Student: The target is an RNA-binding protein from a Nitrososphaeria archaeon, or possibly one domain of it: MRGSSVRARAICYATESEERVARAVGNVLGVDVSRRARWFRTTGIFGEPLSVLEVELTGEEAAAAAERLLSLLREEELEERTERSGEGEVIHLRFDKQAAFQGKLVLGERDAIKVELRRVRT

The starting design is a 69-residue minibinder: GYSPAEREVFRRMDELLDIMENSTDLAEFMAALKEARELIAEVGEELFADSADEVILLAVDFQKRLKEQ

Predicted structure:
Amino acid sequence: MRGSSVRARAICYATESEERVARAVGNVLGVDVSRRARWFRTTGIFGEPLSVLEVELTGEEAAAAAERLLSLLREEELEERTERSGEGEVIHLRFDKQAAFQGKLVLGERDAIKVELRRVRT
Amino acid sequence: GYSPAEREVFRRMDELLDIMENSTDLAEFMAALKEARELIAEVGEELFADSADEVILLAVDFQKRLKEQ
């Protein structure tokens, strides 16, 4: 294992249920996030209160999640979403939050669950 | 494509996001955040939807950096 990790983040607006957002993120990662979620309170662009859910997986869980999520994309799509640096690479994926709540993994643009698949080079 | 004016707006937003991502100074971060908010308000949230989300996430990241000091 080479320092791989998976981080998922989603915005929960005041009008949304934190439980539903957490379920959506859990569906993307393939794990129960109820006891792993970290919640950060912040404000949106116009000062409205909101929360950000963050879940980070390491070890075998991260490897399993990454393998499953990477299988959804063709090589060209993965390359388009890969950020490379001297420290390694990060693959950026965005999943539609509503579809994820229903258990479907659909790439999305707005109000998405943002996932970072990291590989650290040593 | 985009006009020269539109390209300058996108370039500036990218620069502001970069400042917010790397800053460890509260005054610098808040100034960049203020300008980013003003730019999104001027141009429209729909054109900068991805940037608006990113600003929120960068604010969370900055809070984490401050706690680690």

Where on the target does it sit?

Tutor: Across a set of strands bearing the target's hydrophobic I11, F40, L50 and V52 and basic R7, R9, R94 and K114, with loops at I45 and R110 alongside. The binder uses mainly its third helix, plus part of its second. Every structure and outcome here is computed from modelled interfaces, not measured.

Student: The binder's I56, in the third helix, rests against the target's I11, G44 and L50. What does I56L do?

Tutor: It brings a large predicted loss, and the mutant has no reliable placement on the target. Leucine is the same size as isoleucine but branches farther from the backbone, so this spot probably depends on shape as well as hydrophobicity. I56 stays.

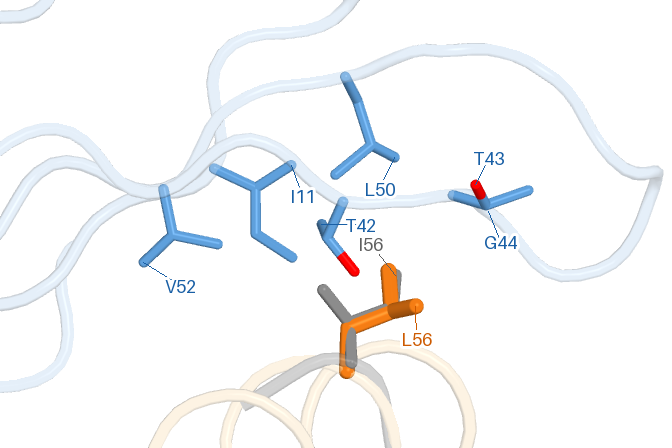
I56L near the target's I11, G44 and L50, with the old side chain gray, the new one orange and target residues blue. Each close-up shows one of several predicted models, with close polar atoms joined by dashes; the text follows the consensus of the predictions, so the two can differ.

Student: Next door, L57 lies against the target's R9, V52 and K114. How about L57F?

Tutor: The modelled interface improves, making this the best design so far. F57 keeps those neighbors and also reaches the target's A10 and I11. A flat ring plausibly covers more of the strands, including the hydrocarbon stems of the arginine and lysine.

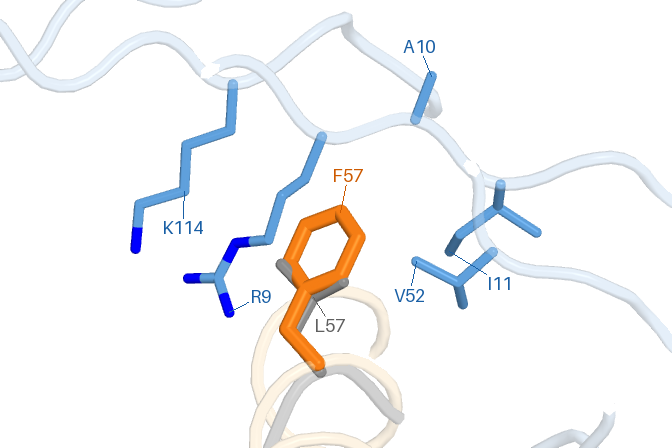
L57F beside the target's R9, A10, I11, V52 and K114.

Student: Now D50E with D53Y. In the L57F design, D50 grazes the target's R94 and E109, while D53 meets I11 and hydrogen-bonds to the backbone of D111.

Tutor: That mutant falls far behind in the prediction, with no dependable binding arrangement, and is dropped. Both side chains grow, so crowding against the target's loop is possible, but neither mutation can be blamed individually.

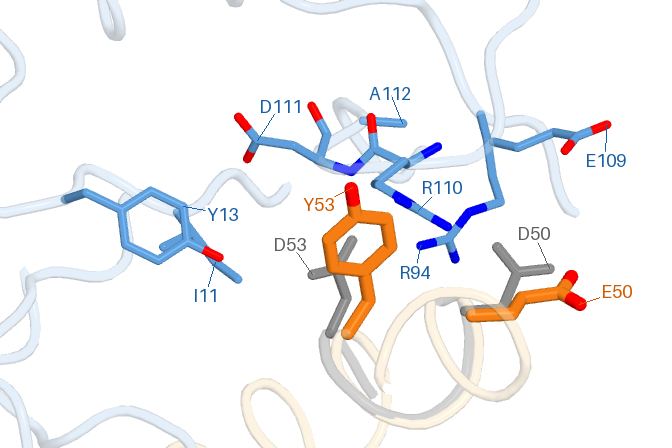
D50E and D53Y laid onto the earlier design's pose, near the target's I11, R94, E109 and D111.

Student: What about V55I with F57Y? V55 touches the target's I45, and F57 covers the patch around I11 and V52.

Tutor: The prediction is essentially level, so neither is kept. Both new residues have the same partners as before. Elsewhere, the binder's D53 gains a hydrogen bond to the target's Y13, while its R37 loses one to T43 and its D61 loses a salt bridge to R7. The extra methyl and hydroxyl seem tolerated, at least together.

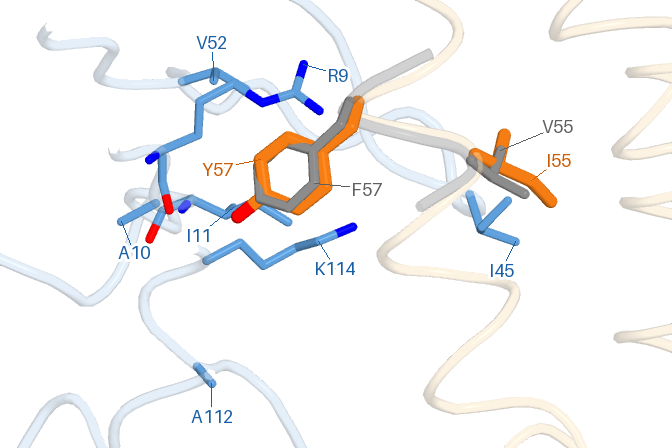
V55I and F57Y with the target's I45, R9, I11, V52 and K114.

Student: I40 in the second helix and A52 in the third both touch the target's I45. What happens with I40E and A52G?

Tutor: The modelled interaction gets weaker, so both are discarded. Neither new residue keeps steady contact with the target, and the binder's R37 loses its hydrogen bond to T43, though new bonds form to the target's R9 and T42. The likely cost is stripping hydrophobic cover from I45. Glycine may also loosen the helix.

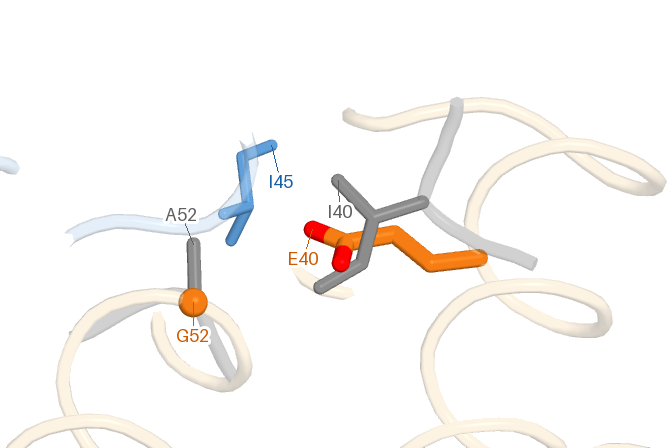
I40E and A52G around the target's I45.

Student: The binder's E46, in a loop, only brushes the target's R110. What does reversing its charge with E46K do?

Tutor: It makes no real difference to the prediction and is not kept. K46 also just brushes R110, so this position probably sits too far out for its charge to matter much.

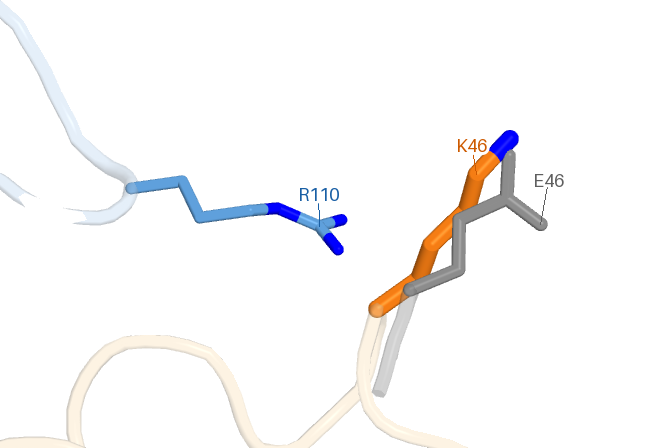
E46K near the target's R110.

Student: Next come A59H and V60F. A59 skims the target's T42, and V60 nestles among F40, T42 and V52.

Tutor: The modelled interface deteriorates sharply, ruling out the pair. H59 only grazes the target's T42 and T43. F60 trades T42 for the target's E54, and the binder's K64 loses contact with F40. I suspect the ring is too large for valine's niche, though the histidine could contribute.

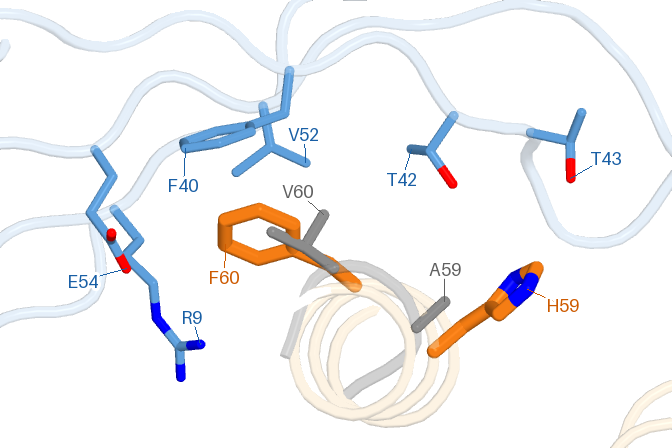
A59H and V60F near the target's F40, T42, T43, V52 and E54.

Student: And S23T with A59E? S23 is in a loop with no lasting target contact, and A59 has its light touch on the target's T42.

Tutor: The mutant comes out about even in the prediction, and is passed over. T23 remains off the interface, while E59 hydrogen-bonds to the target's T42. An exposed hydrogen bond may gain little because water could satisfy the same groups.

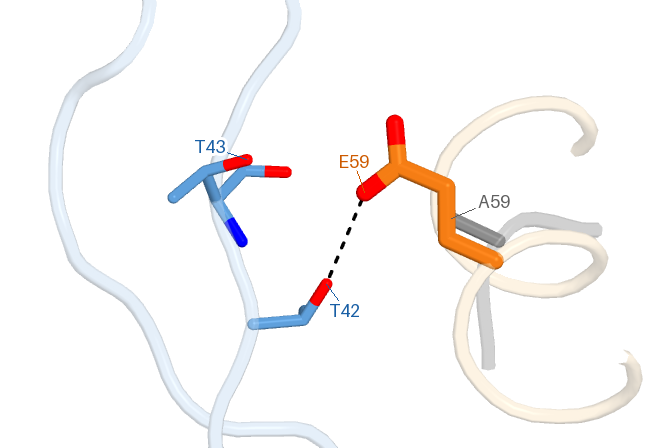
A59E beside the target's T42 and T43.

Student: What of L33R with E54D? L33, in the second helix, has no stable contact with the target, and the binder's E54 forms a salt bridge with the target's K114.

Tutor: This is a predicted gain, and both join L57F in the best design so far. D54 bridges to the target's R94 as well as K114, and the binder's D50 settles against R94. R33 just reaches the target's T43. The shorter acid may fit better between the basic residues, although its effect cannot be separated from that of L33R.

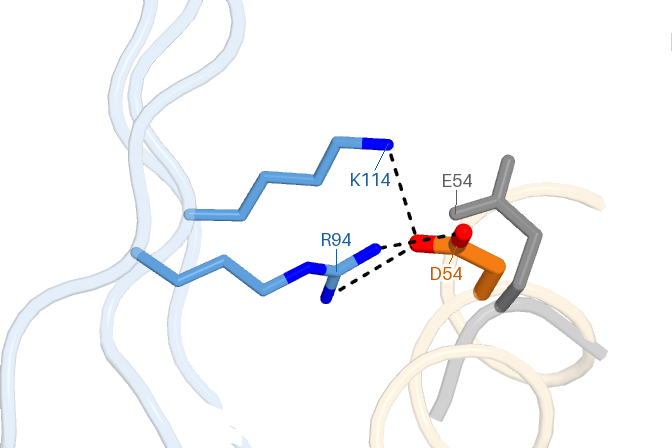
E54D with the target's R94 and K114.

Student: Then D54Q with I56W, replacing the acid paired with the target's R94 and K114, and the isoleucine lying against I11, G44 and L50?

Tutor: Together they are expected to hurt badly, and no trustworthy complex emerges. Glutamine removes the negative charge, while tryptophan adds bulk where even leucine is poorly tolerated. Either could be enough, so D54 and I56 remain.

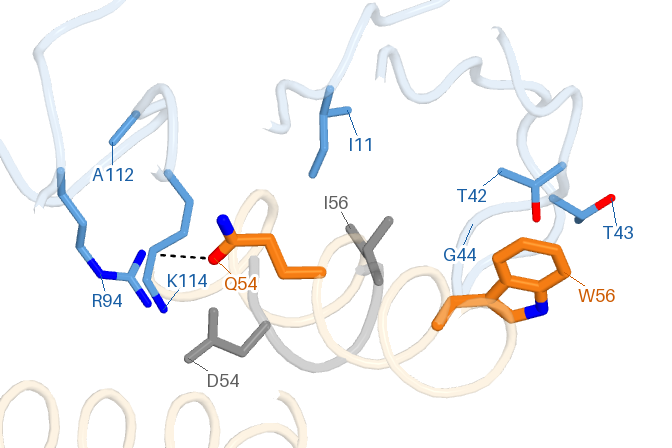
D54Q and I56W near the target's I11, G44, R94 and K114.

Student: How about L26Q with D53Q? L26, in the second helix, makes no steady contact. D53 still meets the target's I11 and the backbone of D111.

Tutor: This mutant comes out ahead in the prediction and becomes the best design so far. Q26 stays off the interface. Q53 hydrogen-bonds to the backbone of the target's E109 and A112 and rests against D111 and A112. A neutral amide can both donate and accept hydrogen bonds, and it avoids putting negative charge beside an acidic loop. That makes D53Q the likelier contributor, though it is not tested alone.

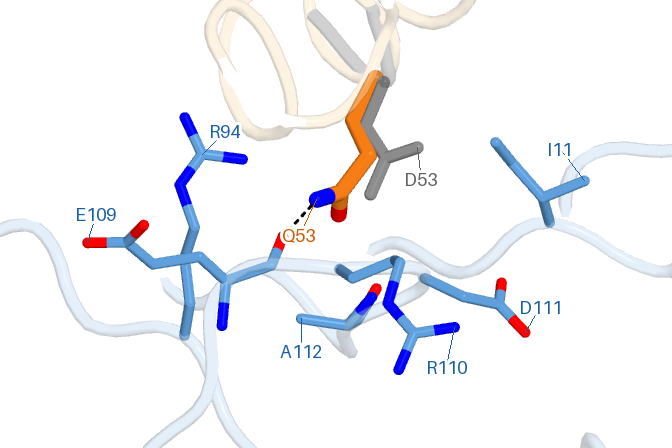
D53Q beside the target's E109, R110, D111 and A112.

Student: Back to A59, which lightly touches the target's T42. What does A59K do?

Tutor: The predicted interaction holds steady, so alanine stays. K59 hydrogen-bonds to the target's T43. The binder's R33 takes over from R37 in bonding to the backbone of G44, and its A52 slips off the target's I45, among other shifts. The gains and losses appear to cancel.

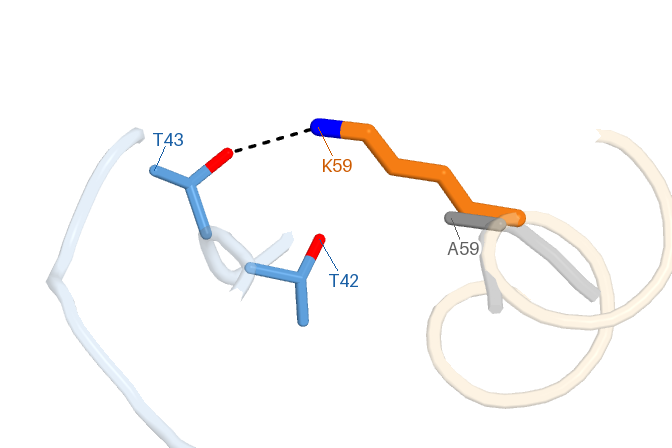
A59K near the target's T42 and T43.

Student: Consider I40M with E45R. The binder's I40 leans on the target's I45, and its E45, in a loop, grazes the target's F46.

Tutor: The predicted loss is large, with no convincing docked structure, so neither goes forward. Methionine might cover I45 less snugly, or the charge reversal might disturb the binder's loop. This pair cannot tell us which.

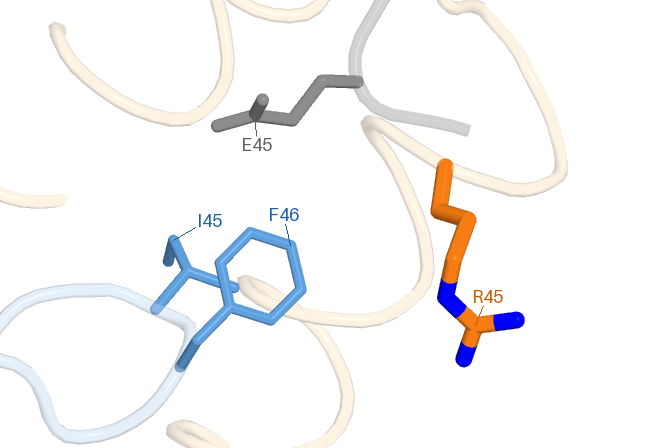
E45R laid onto the earlier design's pose, near the target's I45 and F46.

Student: And L39I with A59K? L39, in the second helix, has no persistent target contact, and A59 again just skims the target's T42.

Tutor: The mutant neither gains nor loses appreciably in the prediction, and is set aside. I39 stays away from the target, and K59 again bonds to T43, with similar reshuffling nearby. With glutamate and lysine both tolerated, position 59 looks like a permissive edge.

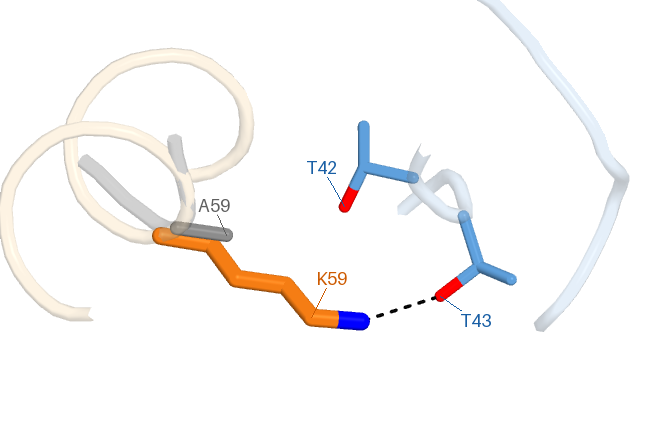
A59K, from the mutant also carrying L39I, beside the target's T42 and T43.

Student: What about D54Y alone, in place of the acid bridging the target's R94 and K114?

Tutor: The modelled interaction gets much weaker, and the binder's position becomes uncertain. Tyrosine removes the charge and adds a bulky ring, and either could matter. Since the mutant with glutamine here also fares poorly, an acid seems the best match for these basic residues. D54 stays.

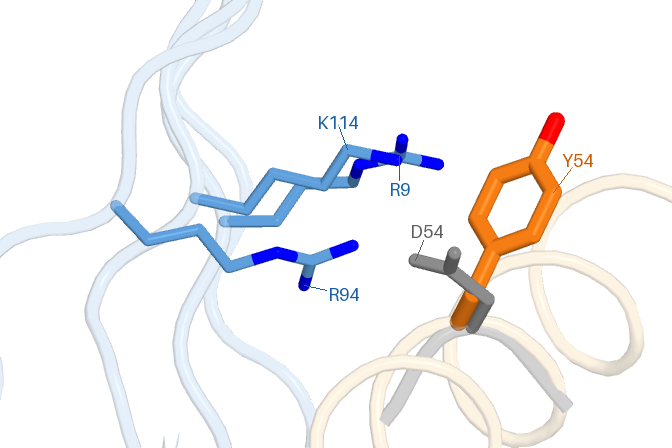
D54Y laid onto the earlier design's pose, near the target's R9, R94 and K114.

Student: Now S3T with E45R. S3 is in a loop without steady target contact, and the binder's E45 has only its glancing contact with the target's F46.

Tutor: This pair lands far behind in the prediction, without a credible placement, and is dropped. Suspicion falls on E45R, which it shares with the I40M mutant, since S3T is a mild change away from the interface.

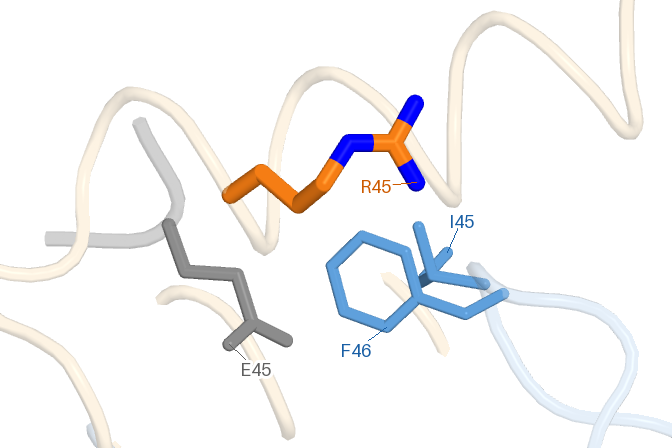
E45R, from the mutant also carrying S3T, laid onto the earlier design's pose near the target's I45 and F46.

Student: What does E45R do by itself, replacing only that glutamate at the edge of the target's F46?

Tutor: It gives a large predicted loss, again with no reliable complex, so E45 stays. This mutation is enough to account for both paired losses, and says nothing against I40M or S3T. The faint contact with F46 does not explain it. An effect on the binder's loop or overall charge is only a guess.

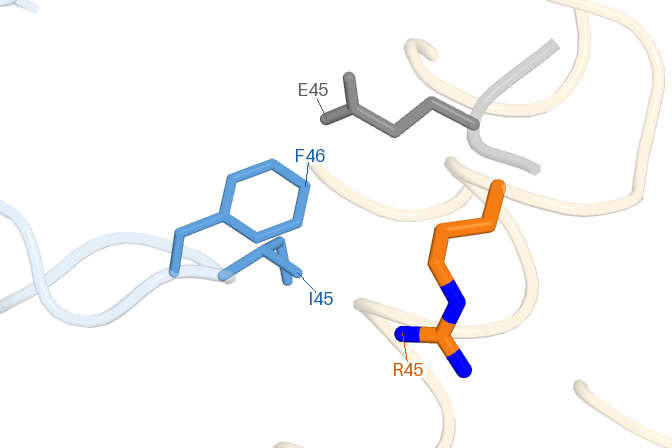
E45R alone, laid onto the earlier design's pose near the target's I45 and F46.

Student: And F57W? F57 lies over the target's R9, A10, I11, V52 and K114.

Tutor: The modelled interface deteriorates greatly, so phenylalanine is retained. W57 keeps most of those neighbors but loses A10. The binder's A49, D50 and Q53 also lose contact with the target's E109, R94 and A112, respectively. The patch seems to accommodate a single ring, as in phenylalanine or tyrosine, while a double ring may lever the helix away.

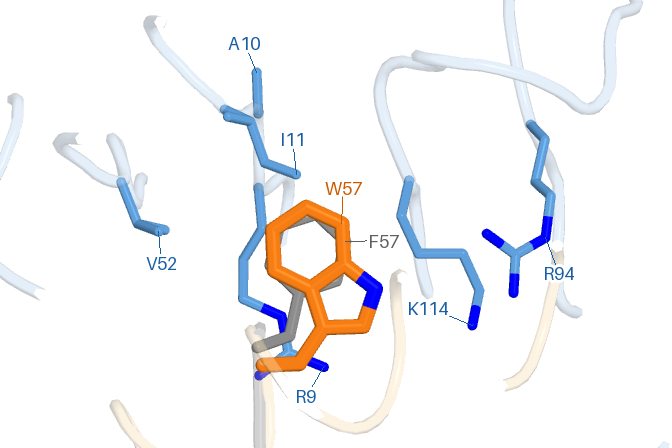
F57W among the target's R9, A10, I11, V52, R94 and K114.

Student: Which design is best overall?

Tutor: The one carrying L26Q, L33R, D53Q, E54D and L57F. It comes out far ahead of the start in the prediction, and its interface is modelled with confidence: GYSPAEREVFRRMDELLDIMENSTDQAEFMAARKEARELIAEVGEELFADSAQDVIFLAVDFQKRLKEQ

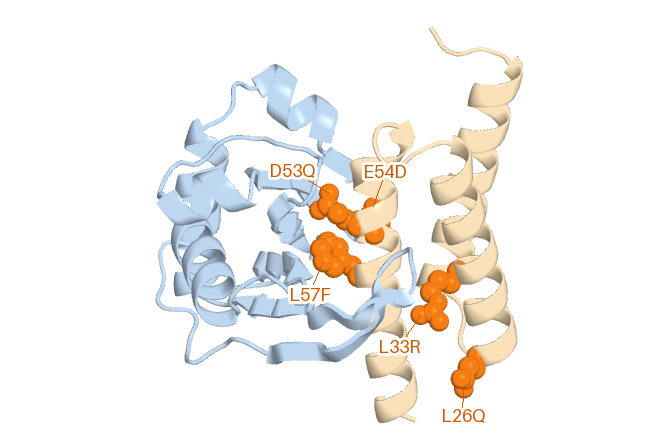
The whole final complex, with the target pale blue, the binder pale orange and side chains that differ from the start as orange spheres.

Student: So what does this target want from a binder?

Tutor: The predictions favor a closely fitted hydrophobic center on the third helix: isoleucine at 56 against the target's I11, G44 and L50, phenylalanine at 57 over I11 and V52, and probably a compact valine at 60. The binder's I40, A52 and V55 shelter the target's I45, with R37 hydrogen-bonding nearby.

Around that center, they favor an acid at 54, apparently aspartate, facing the target's R94 and K114, and a neutral glutamine at 53 for the loop backbone, though both arrive with a second mutation. The binder's D61 pairs with the target's R7 and R9, but its importance is untested.

Changing the charge at binder position 46 or 59 offers little predicted benefit. The changes to avoid, by these predictions, are reshaping I56, putting tryptophan at 57, replacing the acid at 54, uncovering the target's I45, and swapping the binder's E45 for arginine.